# Minibinder variants against an Arf-GAP domain-containing protein

The target is an Arf-GAP domain-containing protein from Bacillariophycidae.

Target sequence: MASAELEAKRCHSEKISSYPSFPPACLALLKSIEGNDRCIDCGGRDPQWAAVSFGALVCLQCSGHHRSLGVQVSRVRSIEMDEWKLDEVIAMLEGGNEQLGTFFLRHALTVEACVVKKNKAINKENVMRLRYKTKAAQFYRQQMQLHATSVLESGPYRGREMARRKKRPSATRRNSE

Starting binder sequence: SINVTPEEARILMPIVRRENKATYRAADRADARGGPAGRRAAQRALRRLDGLETIFRQLRAVL

The predicted pose of the binder on its target:
């Protein structure tokens, strides 16, 4: 856990812009995030693909569903086989499947909420895929991007708890380019 | 079950990564084309991606 945070900190300070795969030192931290042992969409074990726009882990089959939505809705990466940018790594470490699942619950975007409240025939697979196209999900996506950018600009990464501490608005506007 | 040396695995891993990226892009094109032919091509790409993931894990295990 501490080594993954140190690795992210080292990469930031050395101005590394991309990695050939998800940084191995960060994998333990990523897997430790609540909900990340299961695909956010189908519940399948040990997801190895990422819906990076949402900071979420998905299985291969559900990654195909995300791919079909288009990159403007959801960007997909393989944990082990794709290149990763530091802001994308931060998004995954700052997100998590439990966090997204709780957001879906609050916005009535679970399969249960959609089936029960609809007079239309909506199957489970369509709910699990199309919920990402809703205004609520796209707001979540935008907030994840803004948060990851803010965390990256705040200096070396110090973990989820530190990244989520209140920041002074005027102090955060100070630029150093 | 992959029978390669660690040196061979190091040579193969970037090749598998490149093929994964190419296959992912082929799936994107198949989805954009649509229709029954597009769906068939996308399914072939998904099966290929599954195989590449298995191969990559086996290569990493040798290292």
């Amino acid at each position: 856990m501490a080594s993954a945070e140190l690795e992210a900190k080292r990469c930031h300070s050395e101005k590394i812009s991309s990695y050939p795969s998800f940084p191995p030192a960060c994998l333990a931290l990523l897997k430790s995030i609540e909900g990340n042992d299961r695909c956010i969409d189908c519940g399948g074990r040990d997801p190895q693909w990422a819906a990076v726009s949402f900071g979420a882990l998905v299985c291969l089959q559900c990654s195909g569903h995300h791919r079909s939505l288009g990159v403007q809705v959801s960007r997909v990466r393989s944990i082990e086989m794709d290149e990763w940018k530091l802001d994308e790594v931060i998004a995954m470490l700052e997100g998590g499947n439990e966090q997204l699942g709780t957001f879906f619950l609050r916005h009535a975007l679970t399969v249960e909420a959609c089936v029960v409240k609809k007079n239309k025939a909506i199957n489970k697979e369509n709910v699990m895929r199309l919920r990402y196209k809703t205004k609520a999900a796209q707001f979540y996506r935008q907030q994840m991007q803004l948060h990851a950018t803010s965390v990256l600009e705040s200096g070396p990464y110090r973990g989820r708890e530190m990244a989520r501490r209140k920041k002074r608005p005027s102090a955060t506007r100070r630029n150093s380019e | 079950s992959i029978n390669v040396t660690p040196e061979e695995a190091r040579i193969l891993m970037p090749i598998v990564r490149r093929e994964n990226k190419a296959t992912y892009r082929a799936a994107d094109r198949a989805d954009a084309r649509g229709g029954p032919a597009g769906r068939r091509a996308a399914q072939r790409a998904l099966r290929r991606l599954d195989g590449l993931e298995t191969i990559f894990r086996q290569l990493r295990a040798v290292l």

All structures and outcomes below come from computational predictions, not from measurements.

## Trial 1: D28→S

D28, in helix 1 of the starting binder, forms a salt bridge with target R67. For binding the target, D28→S is predicted to be beneficial, and the variant becomes the reference, the design against which edits are compared. S28 only grazes R67. The contacts do not explain why giving up the salt bridge helps.

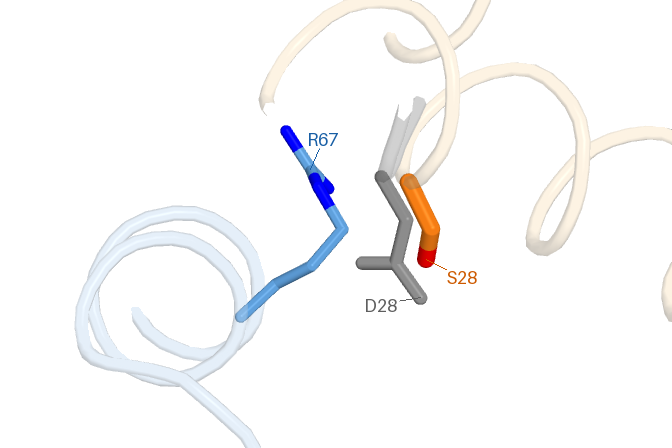
D28→S beside target R67, with the old side chain in gray, the new one in orange and the target in blue. Each close-up shows one of several predicted models, with close polar atoms joined by dashes; the discussion ignores those that don't recur across predictions.

## Trial 2: D31→P

Binder D31, a turn further along helix 1, also pairs with target R67. Should D31→P be adopted, the target is expected to be held far more weakly, so the reference stands. The variant cannot be placed reliably on the target. Proline lacks a backbone amide hydrogen and probably disrupts the helix.

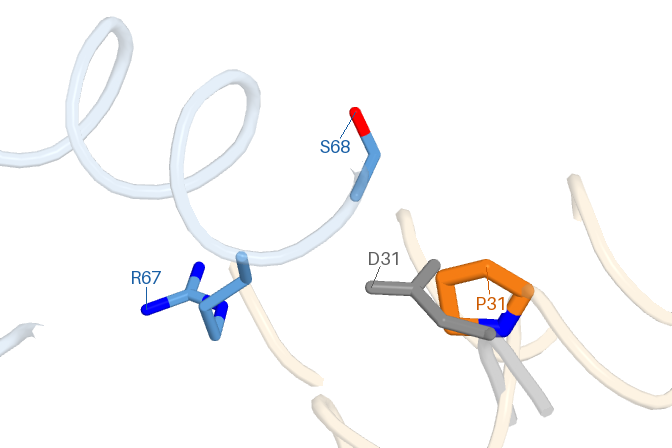
D31→P with target R67 and S68.

## Trial 3: Y24→I

Binder Y24, in helix 1, rests against target W49, R67 and V76 and hydrogen-bonds to the backbone of S63. When the binder is altered by Y24→I, its predicted grip loosens, and the edit is dropped. No dependable bound structure emerges. Isoleucine is shorter and has no polar tip, so it may fail to anchor this part of the helix.

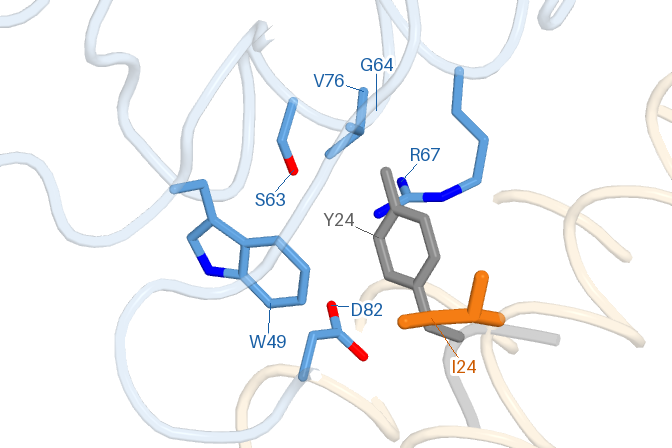
Y24→I among target W49, S63, G64, R67, V76 and D82.

## Trial 4: Y24→Q

Y24→Q replaces the same tyrosine, which touches target W49, S63, R67 and V76, with a flexible amide. The variant looks like a better binder than the reference in the predictions and takes its place, carrying S28 forward.

Q24 stays against target W49 and hydrogen-bonds to D82, while binder A27 and D31 lose their interactions with target R67. Given the isoleucine result, reach and hydrogen bonding seem to matter more here than hydrophobic bulk.

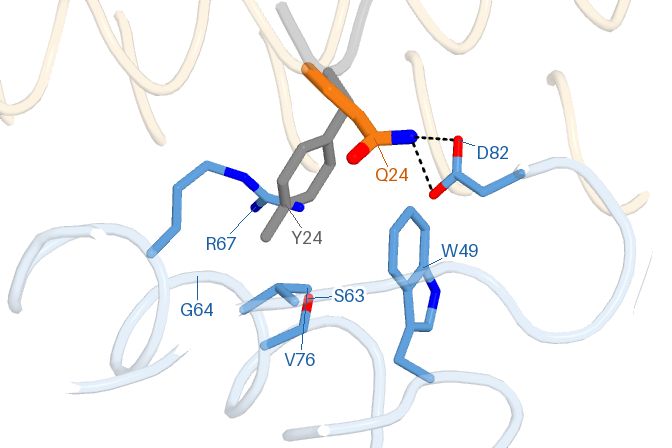
Y24→Q among target W49, S63, G64, R67, V76 and D82.

## Trial 5: E53→R

Binder E53, in helix 2, hydrogen-bonds to target W49 and lies against M81. As far as modelled binding goes, E53→R is highly detrimental, and the reference is unchanged.

R53 contacts target Q48 instead. Binder R57 gains a salt bridge with target E80, and binder R17 loses its hydrogen bond to that residue's backbone. A long, positively charged side chain appears to fit poorly beside the largely nonpolar W49 and M81.

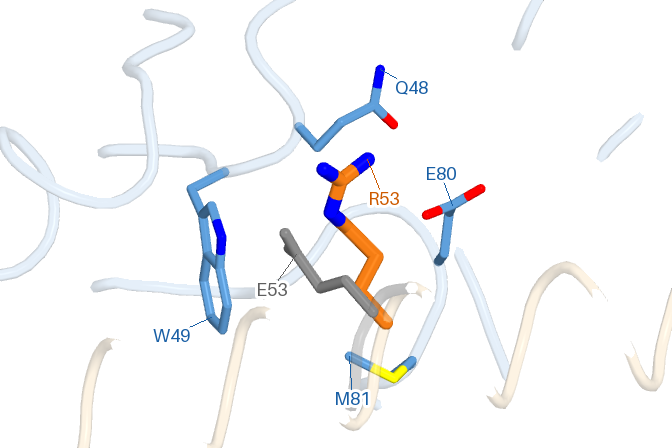
E53→R with target Q48, W49, E80 and M81.

## Trial 6: F56→M

The ring of binder F56, in helix 2, lies on target E80 and M81. With F56→M, the target is predicted to be held much more weakly, so phenylalanine stays. The variant's position on the target is uncertain. A flexible thioether may be a poor substitute for the broad, rigid face of the ring.

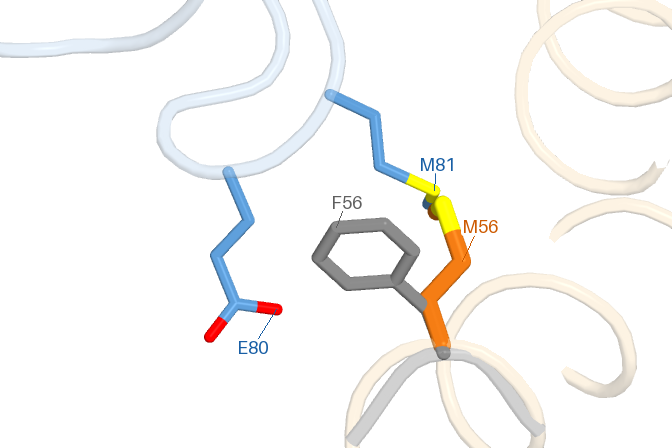
F56→M near target E80 and M81, with the variant laid onto the earlier design's pose.

## Trial 7: A27→L

Binder A27, in helix 1, makes only marginal contact with target R67. A27→L enlarges the side chain. The computed grip is thereby greatly loosened, and alanine is retained.

L27 presses against R67, and binder Q24 now also contacts and hydrogen-bonds to that arginine. These gains do not account for the result, although leucine may crowd a narrow part of the interface.

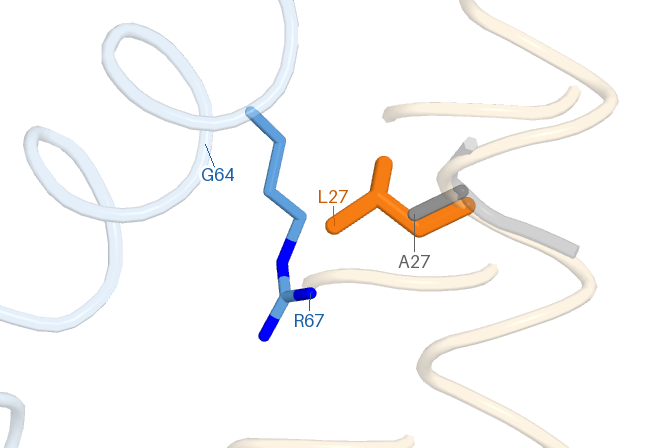
A27→L with target G64 and R67.

## Trial 8: S28→W

S28→W puts the largest side chain where the binder's serine just brushes target R67. The modelled variant looks like a worse binder than the reference and is set aside.

W28 spreads over target R67, G70 and V71, and binder R57 gains a salt bridge with target E80. Since serine outperforms both aspartate and tryptophan, this position seems to suit a small, uncharged residue.

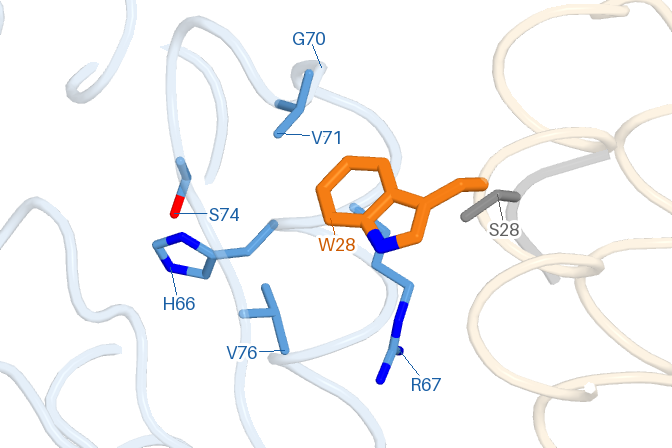
S28→W among target H66, R67, G70, V71, S74 and V76.

## Trial 9: E53→L

E53→L removes the binder carboxylate that hydrogen-bonds to target W49, on a side chain that also touches M81. For predicted binding, the edit is beneficial, and L53 joins Q24 and S28 in the new reference.

L53 fits against target Q48, E80 and M81. Binder R17 trades its hydrogen bond to the E80 backbone for contact with target P20, while binder N20 and Q43 gain hydrogen bonds to target D82 and Q61, respectively. Leucine plausibly covers M81 without the cost of burying a charge, and the new polar contacts may contribute.

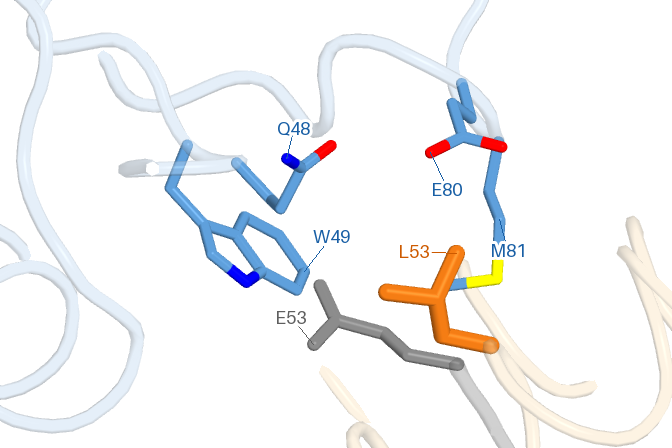
E53→L with target Q48, W49, E80 and M81.

## Trial 10: D31→L

In the current reference, binder D31 rests on target S68. Should D31→L be adopted, the target is expected to be held about as tightly, and aspartate is kept. L31 reaches target G64 and R67 as well as S68, to no evident benefit. The charge thus seems dispensable here, consistent with proline's penalty arising from the backbone.

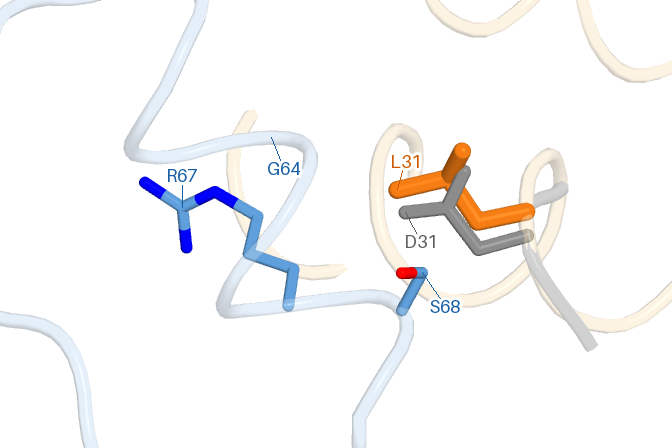
D31→L with target G64, R67 and S68.

## Trial 11: S28→D

Binder S28 still only skims target R67. S28→D restores the starting residue, now alongside Q24 and L53. The predicted grip is sharply loosened, and serine remains.

The salt bridge with R67 returns, yet aspartate again trails serine, as in trial 1. One possibility is that the ion pair does not repay the cost of stripping water from the charged groups.

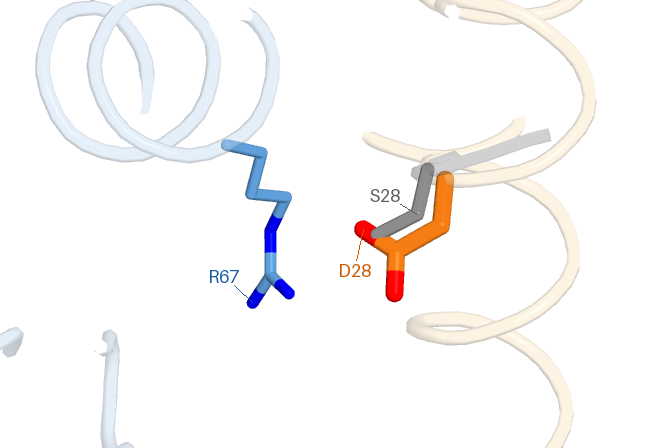
S28→D beside target R67.

## Trial 12: L53→K

L53→K introduces a positive charge where the binder's leucine meets target Q48, E80 and M81. The variant looks like a far worse binder in the predictions, and the reference keeps leucine.

K53 has only slight contact with E80 and M81 and forms no salt bridge. Binder L49 gains contact with target L60, but binder Q43 loses its hydrogen bond to target Q61. Glutamate, arginine and lysine all fall short of leucine, suggesting a preference for nonpolar packing.

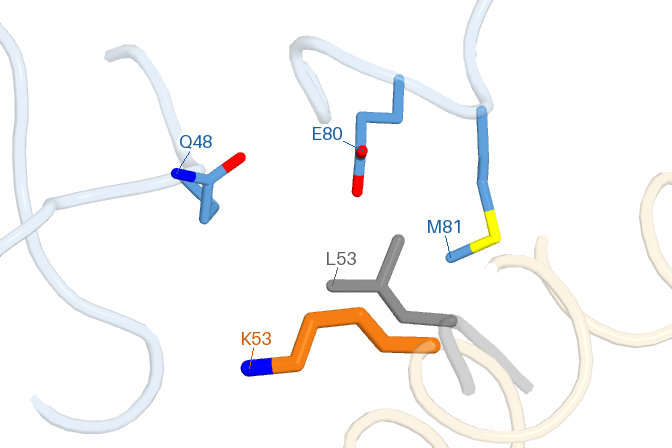
L53→K with target Q48, E80 and M81.

## Trial 13: L52→M

Binder L52, in helix 2, scarcely reaches target M81. As far as computed binding goes, L52→M is detrimental, and it is not carried forward. M52 touches M81 just as lightly, so the contacts offer no explanation. Leucine may instead help hold the binder's helices together.

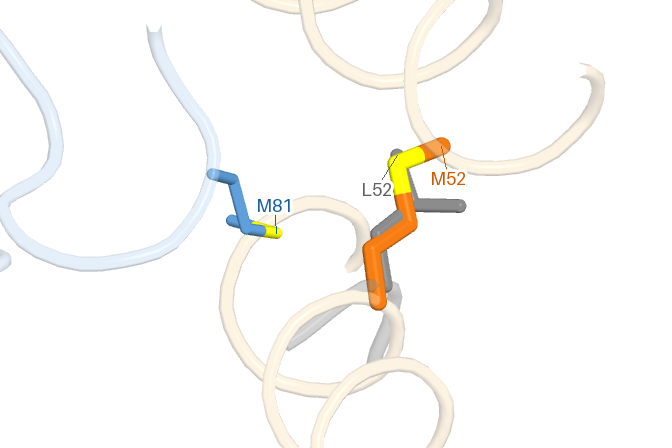
L52→M beside target M81.

## Trial 14: L49→Y

Binder L49, in helix 2, sits against target W49. If L49→Y is adopted, the target is predicted to be held far more weakly, so the reference stands.

Y49 contacts target Q48, W49, L60 and M81, and the binder shifts. Binder N20 and A27 now meet target W49 and L60, respectively, and binder S28 hydrogen-bonds to the backbone of target G64. Binder N20 and Q24 lose their hydrogen bonds to target D82, and binder D31 leaves target S68. The larger ring probably levers the binder out of a more favorable arrangement.

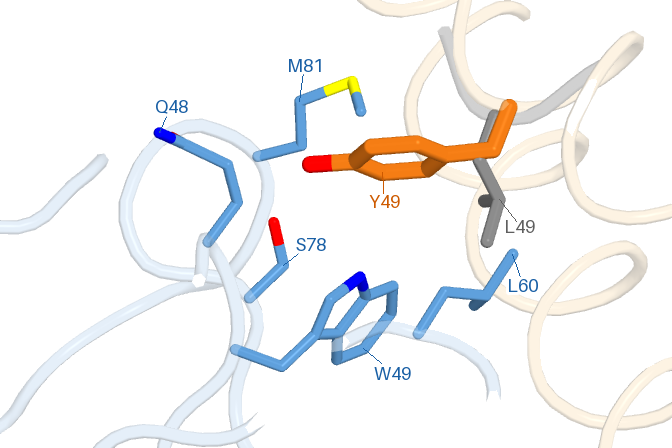
L49→Y with target Q48, W49, L60, S78 and M81, with the old binder laid onto the new pose.

## Trial 15: L46→R

Binder L46, in helix 2, nestles against L60, Q61 and G64 on a target helix. Altering the binder by L46→R greatly loosens its modelled grip, and leucine is retained. The prediction yields no trustworthy placement. Arginine likely brings too much length and charge to the surface around target L60 and G64.

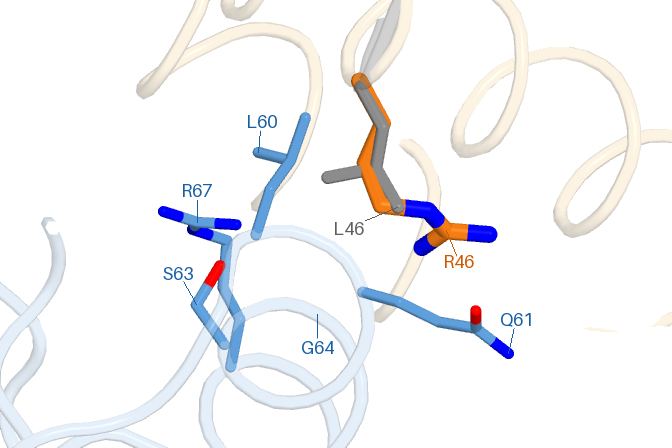
L46→R among target L60, Q61, S63, G64 and R67.

## Trial 16: F56→M

Binder F56 still covers target E80 and M81, now with L53 a turn away. In this setting, the F56→M variant looks like a worse binder than the reference in the predictions and is not adopted.

M56 keeps the M81 contact but loses E80, although binder R60 gains a hydrogen bond to the E80 backbone. Together with trial 6, this suggests that the ring spans this stretch of target loop better than methionine does.

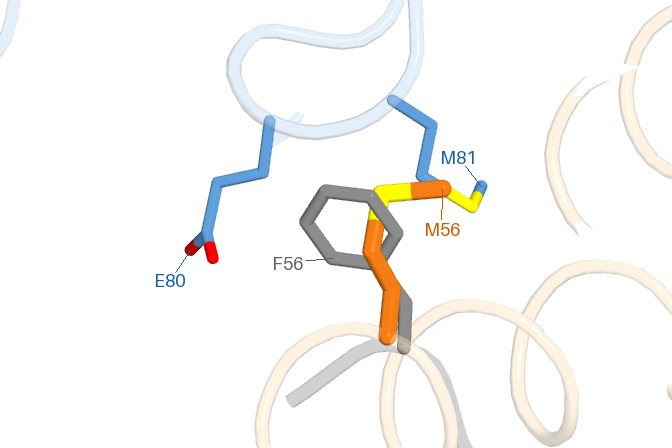
F56→M with target E80 and M81.

## Y24→Q + D28→S + E53→L

The best design overall is the reference from trial 9. It carries Y24→Q + D28→S + E53→L and is predicted to bind far better than the starting design.

Final binder sequence: SINVTPEEARILMPIVRRENKATQRAASRADARGGPAGRRAAQRALRRLDGLLTIFRQLRAVL

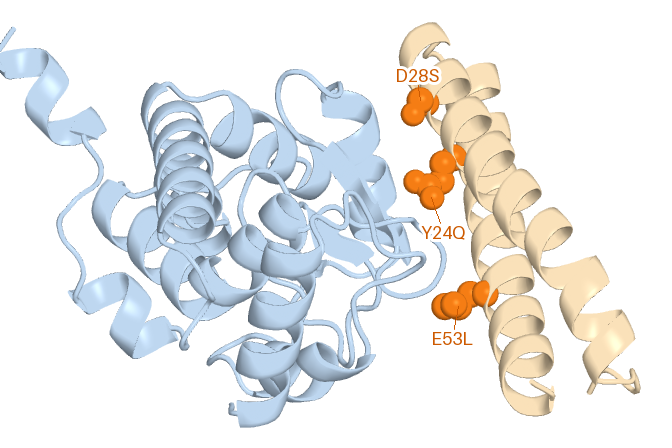
The whole final complex, with the target in pale blue, the binder in pale orange and the side chains that differ from the start as orange spheres.

## What the target wants from a binder

The predictions favor a nonpolar face on binder helix 2: L46 against target L60, Q61 and G64, L49 against target W49, and L53 and the aromatic F56 over target E80 and M81. They disfavor arginine at binder position 46, charge at 53, a bulky tyrosine at 49 and methionine at 52 or 56.

On helix 1, they favor a polar side chain with reach at position 24, where glutamine touches target W49 and, in the final model, hydrogen-bonds to R67 and D82. Other polar links in that model join binder N20 to target D82, K21 to target E83, Q43 to target Q61, and R57 and R60 to target E80, though no trial edits these positions.

Near target R67, the predictions favor small, uncharged residues, alanine at binder position 27 and serine at 28. Position 31 accepts aspartate or leucine but not proline. Bulk at 27 or 28 and aspartate at 28 are best avoided, since each adds contact with R67 yet weakens predicted binding.